Q: The target is an alpha-amylase/alpha-mannosidase from Methanomethylovorans, or possibly one domain of it. Its sequence is: MESVCVCVDLHLPYHLKWYWSAEGYRRPEITTYFDQERVFTDFQRMAADIGRTNRVLERSIDNGAAYTLNLSGTFLDQCSWDPGVLDSFRDLADTGNVAFAASTYYHSLSALYPDLTDFKEQVWMHMEKISELFGIVPSTFVNPELLISGNIGGLLKKLGLKCMIAEGAKNLLREDVPNNVYSDDIPTLLRHIDLSEDVSRRFSDRSWDGSPLIADKFASWVEHIEGDVVTLYLDYGTIPWNESKAGGMFQFLTDLPLSLEEKGISMIKPEDAVKRFDKVKLNTLKTESAARYGMDGMLGNHAQHFYLKELEIIAQELKERAKALDNAHLKHIFGYLQQSDIFLDMNTANITGYERSVNNLSILSDFRRAVWEGSV

The starting design is a 63-residue minibinder: MTRQEKKEEIIRYIFEYQGLPEENLEVALEDTRKSPTIVEFMDEFLDMAEEPPEVIEEMRRRR

Co-folded model of the target and the binder:
Amino acid sequence: MESVCVCVDLHLPYHLKWYWSAEGYRRPEITTYFDQERVFTDFQRMAADIGRTNRVLERSIDNGAAYTLNLSGTFLDQCSWDPGVLDSFRDLADTGNVAFAASTYYHSLSALYPDLTDFKEQVWMHMEKISELFGIVPSTFVNPELLISGNIGGLLKKLGLKCMIAEGAKNLLREDVPNNVYSDDIPTLLRHIDLSEDVSRRFSDRSWDGSPLIADKFASWVEHIEGDVVTLYLDYGTIPWNESKAGGMFQFLTDLPLSLEEKGISMIKPEDAVKRFDKVKLNTLKTESAARYGMDGMLGNHAQHFYLKELEIIAQELKERAKALDNAHLKHIFGYLQQSDIFLDMNTANITGYERSVNNLSILSDFRRAVWEGSV
Amino acid sequence: MTRQEKKEEIIRYIFEYQGLPEENLEVALEDTRKSPTIVEFMDEFLDMAEEPPEVIEEMRRRR
Repeated sequence: MESVCVCVDLHLPYHLKWYWSAEGYRRPEITTYFDQERVFTDFQRMAADIGRTNRVLERSIDNGAAYTLNLSGTFLDQCSWDPGVLDSFRDLADTGNVAFAASTYYHSLSALYPDLTDFKEQVWMHMEKISELFGIVPSTFVNPELLISGNIGGLLKKLGLKCMIAEGAKNLLREDVPNNVYSDDIPTLLRHIDLSEDVSRRFSDRSWDGSPLIADKFASWVEHIEGDVVTLYLDYGTIPWNESKAGGMFQFLTDLPLSLEEKGISMIKPEDAVKRFDKVKLNTLKTESAARYGMDGMLGNHAQHFYLKELEIIAQELKERAKALDNAHLKHIFGYLQQSDIFLDMNTANITGYERSVNNLSILSDFRRAVWEGSV
Repeated sequence: MTRQEKKEEIIRYIFEYQGLPEENLEVALEDTRKSPTIVEFMDEFLDMAEEPPEVIEEMRRRR
């Protein structure tokens, strides 16, 4: 193995409240549909860990690490509640060994829409926000939930993106392992599922036969893998969580670049991997769909498909009504209504998910009414 | 139970357990009859016969 890429994802759901409209038209606000107290509480809990976690990432970088951060646009919006959070991420950016990924601003599944206008606008909006805040132009794209579906590579290249990261699902790879740079319209890195889960979900599981996971052991595993690059994709919150749960996560990240270097393996950015290595042709990137934990988590039932169809309709209606409306205000609310997290909550196999699905559709129906009955 | 009675039971359950304002209940019940989105969704769901009776009975037992 020649290299390792590590991408760290930070997105906090912008939770819907339980809501049913009163009679008559009311201009919606963010707080009409969203539980801002719950969102603020979740943000405060994460913010309490950011300083110490980012200092560990800095120590890791001092030892030779490189990281790509995927900070969702909605997380960046929440940072207005604590400017010190942004200052901590700016300190990481100032090391010179941190890249930032681009995604859909609102963590939306808008890549699934037949009309990609909203997807393009959200990706551009996210790229602009990252550049404004950190002075770094994103070159790596990541969909919410590591989604790959449809043919977006040409569009991503026109936006100035150099590569993307997607789920290393078996239906993309068939019998291969996700250990190279792959090619379709845009160079693509595929998440190594097992190694990513070892560092995140399994790290503090003492019953797991890989426990305890130390940097030298992990580097030995990576050394025995054939290929050019291993791509890790981690949830940011698991870093301080694993440290608090059982300890050792901070030391693991601090030591990892040194343990890898001892075995001739470099931690590098996705854009550097794409420049350094030959591309392996992978036609399934164009013909197949995949996501973190499979497509069924987001589109496995009737309610989820129905919600997606309603979003597609509303996206077109907003375009038709653009000049007659307070378009920026409604587009902002519509952005939050498109979050992948909303789909993940719509599991109709249980009573709570069924009730949530009915209420989510009520909220979307009320918003759709505002698109047609509202005027500027 | 009729189809319409099943829809209304689901709505009343949501209002009761999630603490929605009782003054909005009549709007929600009317939506099960007249809102194109809610009518279409709830009719398709019940037509698929994927709503097992035990889900409705579980809702009642959780009272």

Where does it sit on the target?

A: The site combines a target loop running from W18 to E23 with mostly helical stretches around H302 to E310 and Y354 to S365. All structures and outcomes here are computed predictions, so real binding may differ.

Q: The first candidate has two swaps, F15W and F45W. Binder F15, in helix 1, rests on target W20, and binder F45, in helix 3, on target Y354. Do they make the binder stickier?

A: No, it is predicted to be less sticky, so the starting design stays. No reliable pose emerges. The larger rings may crowd the interface, but neither swap can be blamed individually.

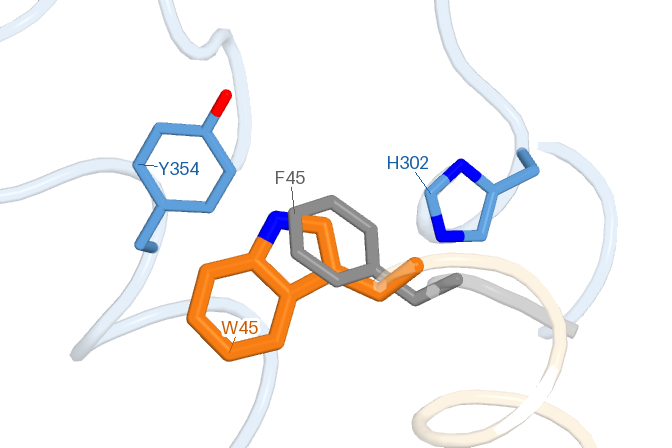
F45W beside target H302 and Y354, with the old side chain gray, the new one orange and target residues blue. Only one of the repeated predictions is pictured each time, with dashes for its possible hydrogen bonds; the description keeps to bonds found in a majority of the models.

Q: How should F45T alone, replacing that same ring against target Y354, be ranked?

A: Far above the start in predicted binding, making it the best design so far. The threonine touches target H302 and Y354 and hydrogen-bonds to Y354, which binder F41 now reaches too. A smaller side chain probably lets helix 3 settle more comfortably.

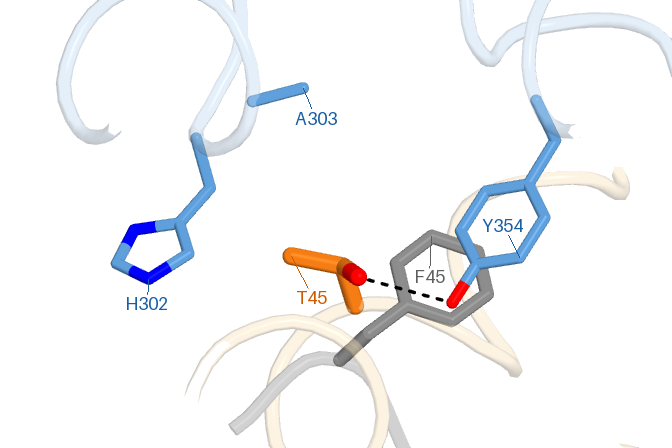
F45T with target H302, A303 and Y354.

Q: Binder D31, in helix 2, hydrogen-bonds to target W20. With F45T kept, is D31M an upgrade or a downgrade?

A: A large predicted downgrade, with no dependable pose. Aspartate can accept a hydrogen bond from the tryptophan ring's NH, and methionine is presumably a poor substitute in that role.

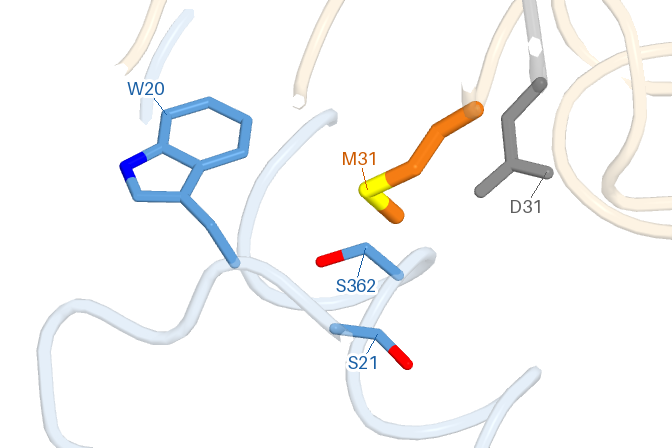
D31M with target W20, S21 and S362.

Q: Binder L20, in the loop after helix 1, lies against target W18 and Y19. Is L20G predicted to strengthen or weaken binding?

A: To weaken it greatly, and the binder can no longer be placed with confidence. Glycine removes the hydrophobic side chain and makes the backbone more flexible, and either could be responsible.

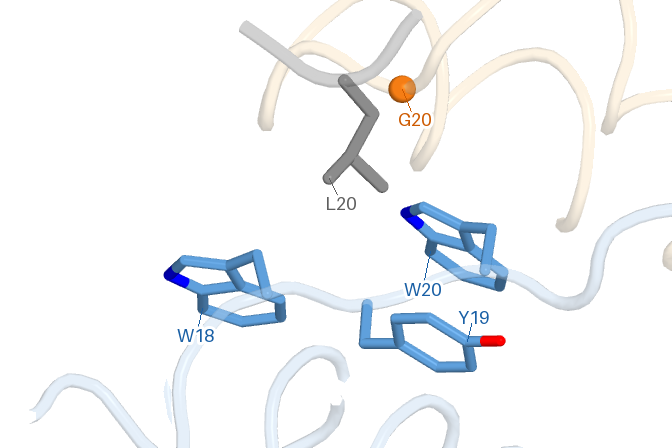
L20G with target W18, Y19 and W20.

Q: Binder A28, in helix 2, touches target W20, while binder F41, in helix 3, sits among target A303, F306, Y354, S357, V358 and L361. Do A28W and F41M together make it stickier?

A: No, it is expected to be far less sticky, and its pose is uncertain. Tryptophan may be too large for the alanine's space, and methionine may fill the ring's place poorly. This candidate cannot separate the two.

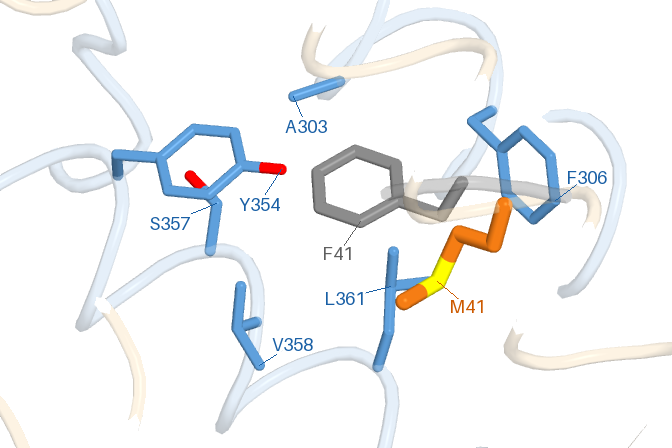
F41M, laid onto the earlier design's pose, with target A303, F306, Y354, S357, V358 and L361.

Q: Returning to the binder leucine against target W18 and Y19, where does L20Y rank?

A: Below the best design so far in predicted binding. Tyrosine keeps both neighbors, adds target W20 and hydrogen-bonds to target N359. However, binder I14 loses target W18, which suggests that the ring disturbs nearby packing. Extra contacts need not mean a better fit.

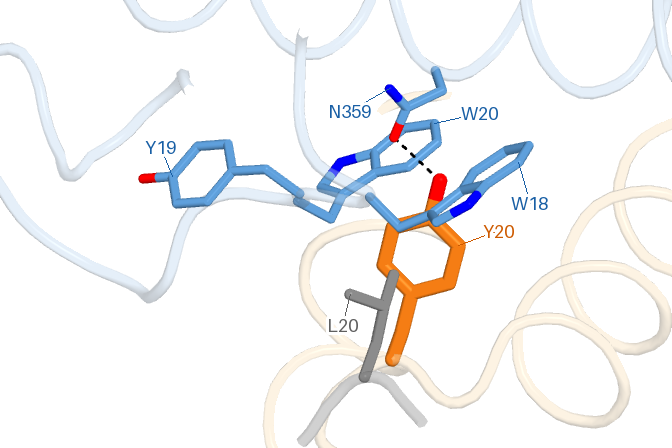
L20Y with target W18, Y19, W20 and N359.

Q: Binder E44, in helix 3, touches target H302 and hydrogen-bonds to it. Is E44I an upgrade or a downgrade?

A: A predicted upgrade, carried forward with F45T. Isoleucine gives up the hydrogen bond but lies against both target H302 and F306, as other helix 3 contacts rearrange. Covering these rings with a nonpolar side chain seems worth more than the polar bond.

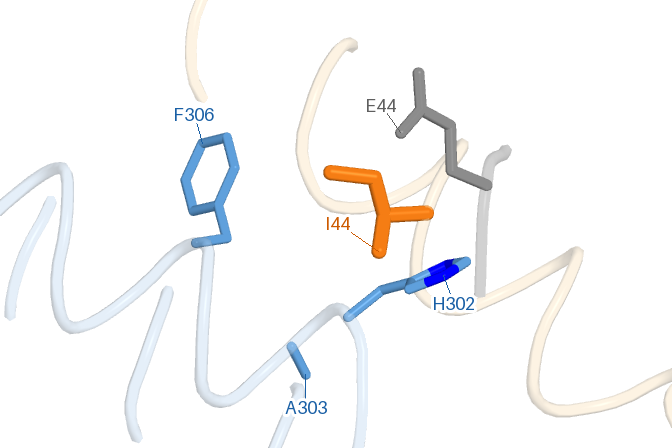
E44I with target H302, A303 and F306.

Q: Does A28H alone, replacing the binder alanine against target W20, strengthen or weaken binding?

A: It is predicted to weaken it sharply. There is no trustworthy pose to inspect, but a tight space beside target W20 would fit both this result and the earlier candidate containing A28W.

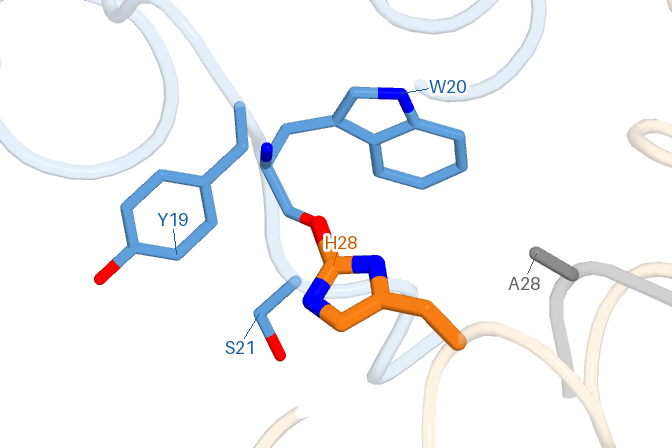
A28H with target Y19, W20 and S21.

Q: Binder Y17, in helix 1, only grazes target E355. Binder T45 now touches target Y354 and V358, with a backbone hydrogen bond to Y354. Do Y17K and T45I make it stickier?

A: Yes, stickier by prediction, and both join E44I in the best design so far. The lysine has no lasting target contact, while the isoleucine meets target S357 and V358. Compact hydrophobic packing may help, though neither swap is tested alone.

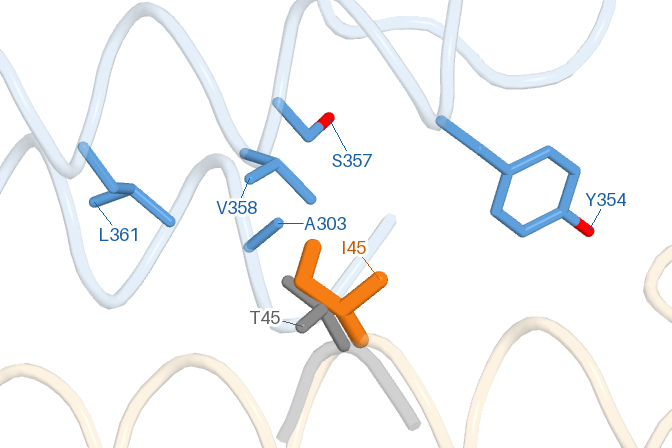
T45I with target A303, Y354, S357, V358 and L361.

Q: How does F15M rank, replacing the binder ring that rests on target W20?

A: Below the best design so far in modelled binding. Methionine finds no stable partner, and the hydrogen bonds from binder Y13 to target E355 and binder Q18 to target W18 disappear. Phenylalanine's particular shape may help hold helix 1 in position.

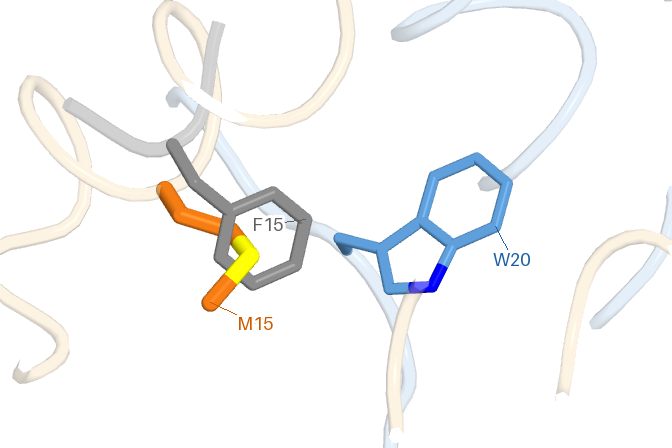
F15M with target W20.

Q: Binder V27, in helix 2, touches target A22 and E23, and binder I38, in helix 3, touches target W20. Is V27Y with I38V an upgrade or a downgrade?

A: Neither; it is a predicted sideways move and is not kept. Both new residues retain the old partners, and binder D31 and F41 gain packing against target W20. These positions appear to tolerate some change in size, unless opposing effects cancel.

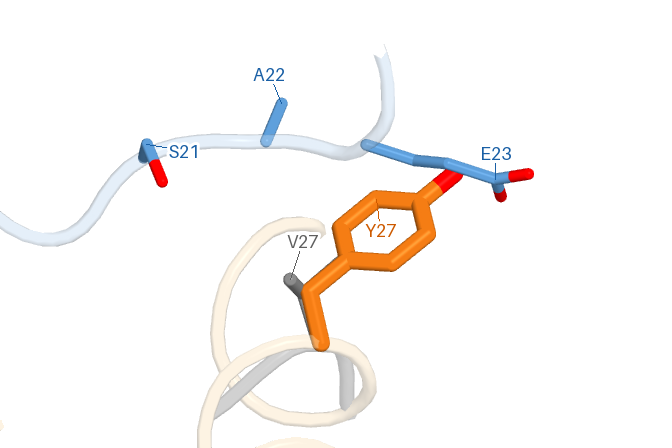
V27Y with target S21, A22 and E23.

Q: Binder I44 lies against target H302 and F306. Is I44S predicted to strengthen or weaken binding?

A: To weaken it greatly. Serine hardly reaches either ring, and target Y354 loses its backbone hydrogen bond with binder M48 and its contact with binder V55. Together with E44I, this suggests that the position benefits from nonpolar bulk.

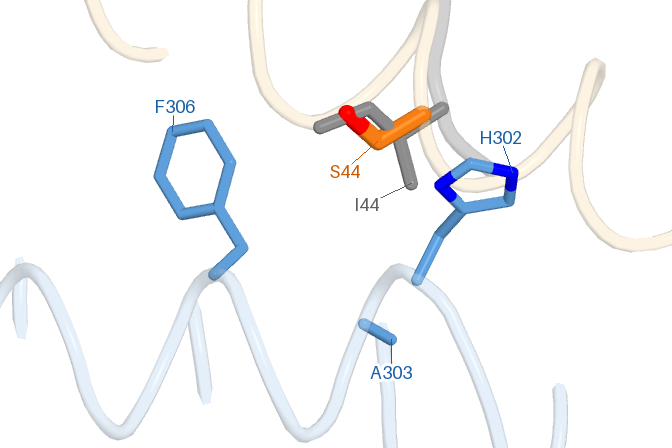
I44S with target H302, A303 and F306.

Q: Binder E40, in helix 3, also leans on target F306. Does E40K make the binder stickier?

A: No, it is predicted to be about equally sticky, so E40 stays. Lysine still touches target F306. Both side chains have a hydrocarbon stem that can lie on a ring, so the charge at the tip probably matters little.

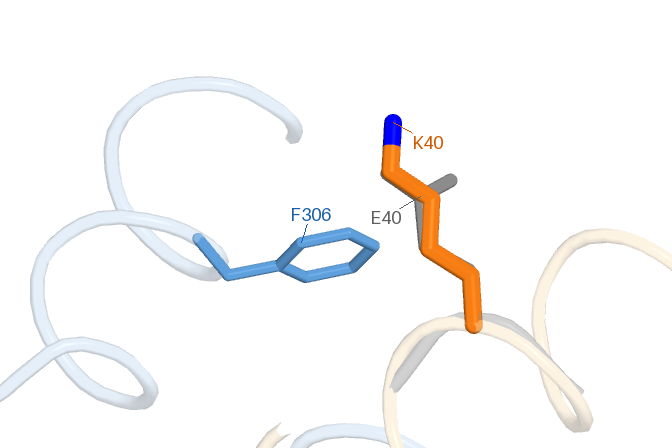
E40K with target F306.

Q: Binder Q18, in helix 1, touches and hydrogen-bonds to target W18. Binder M48, in helix 3, nestles among target N301, H302, A303, T348 and Y354, with a backbone hydrogen bond to Y354. Where does Q18Y with M48E rank?

A: Level with the best design so far in predicted binding, and neither swap is kept. The tyrosine touches target W18 and E355 and hydrogen-bonds to E355, which also gains a salt bridge with binder K17. The glutamate retains only target H302. Gains on helix 1 might offset losses on helix 3.

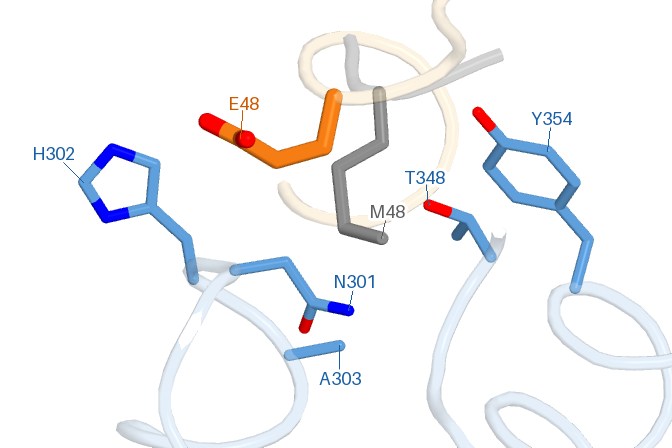
M48E with target N301, H302, A303, T348 and Y354.

Q: Binder I14, in helix 1, contacts target W18, E355 and V358. Binder N24, in helix 2, touches target A22 and hydrogen-bonds to the backbone of target W20. Is I14M with N24L an upgrade or a downgrade?

A: Neither, by prediction, so the design is unchanged. Methionine keeps the old partners and adds target W20 and N359, while leucine loses the hydrogen bond and only brushes target W20 and A22. The longer reach of one may compensate for the other's lost bond.

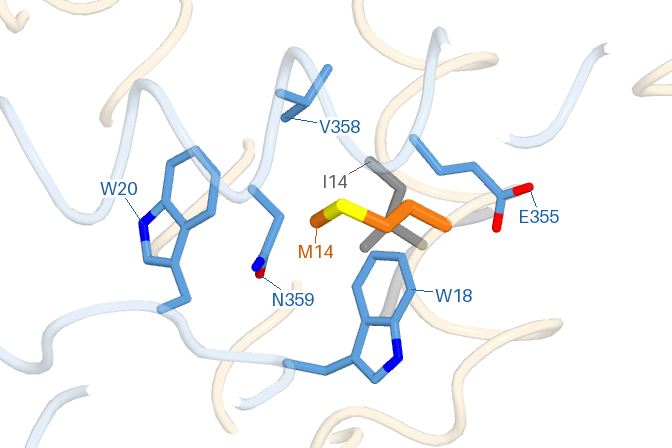
I14M with target W18, W20, E355, V358 and N359.

Q: Does M48N alone, replacing the binder methionine among target N301, H302, A303, T348 and Y354, strengthen or weaken binding?

A: It is predicted to weaken it by a wide margin. Asparagine touches and hydrogen-bonds to target H302 but loses the other neighbors, probably being too short and polar to span them. The salt bridge from binder K17 to target E355 appears here too, without rescuing the candidate. M48E loses similar contacts yet its candidate holds level, perhaps because of Q18Y or because glutamate is better tolerated.

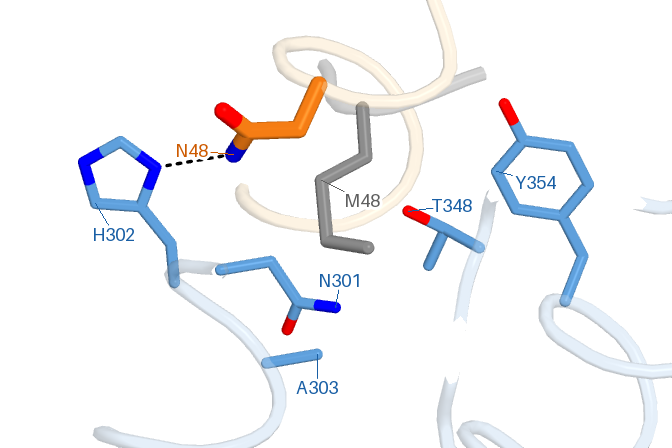
M48N with target N301, H302, A303, T348 and Y354.

Q: Which design is best overall?

A: The one carrying Y17K, E44I and F45I relative to the start. It ranks far above the start in predicted binding, and its interface is modelled with confidence. Its sequence is: MTRQEKKEEIIRYIFEKQGLPEENLEVALEDTRKSPTIVEFMDIILDMAEEPPEVIEEMRRRR

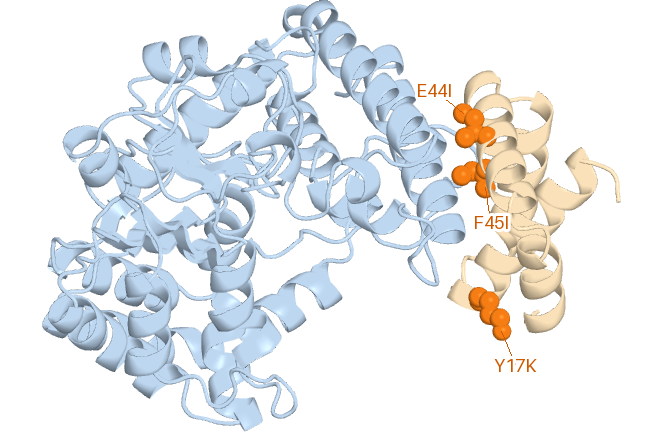
The whole final complex, with the target pale blue, the binder pale orange and side chains that differ from the start as orange spheres.

Q: What does this target want from a binder?

A: Against the target's helices, the predictions favor a well-fitted nonpolar face on binder helix 3. That means isoleucine at 44 over target H302 and F306, a compact branched residue such as isoleucine or threonine at 45, and methionine at 48 spanning target H302 to Y354. Binder F41 also packs broadly here, though its contribution is never isolated.

Around the target's W18 to W20 loop, they favor keeping the binder's phenylalanine at 15, leucine at 20, small alanine at 28 and hydrogen-bond-accepting aspartate at 31. Binder position 40 takes either charge, while 14, 18, 24, 27 and 38 look adaptable only on the evidence of paired swaps.

The predictions argue against aromatic bulk at binder positions 28 and 45, short polar residues at 44 and 48, glycine or tyrosine at 20, and methionine at 15 or 31. Hydrophobic side chains appear to help where their shape fits the target surface.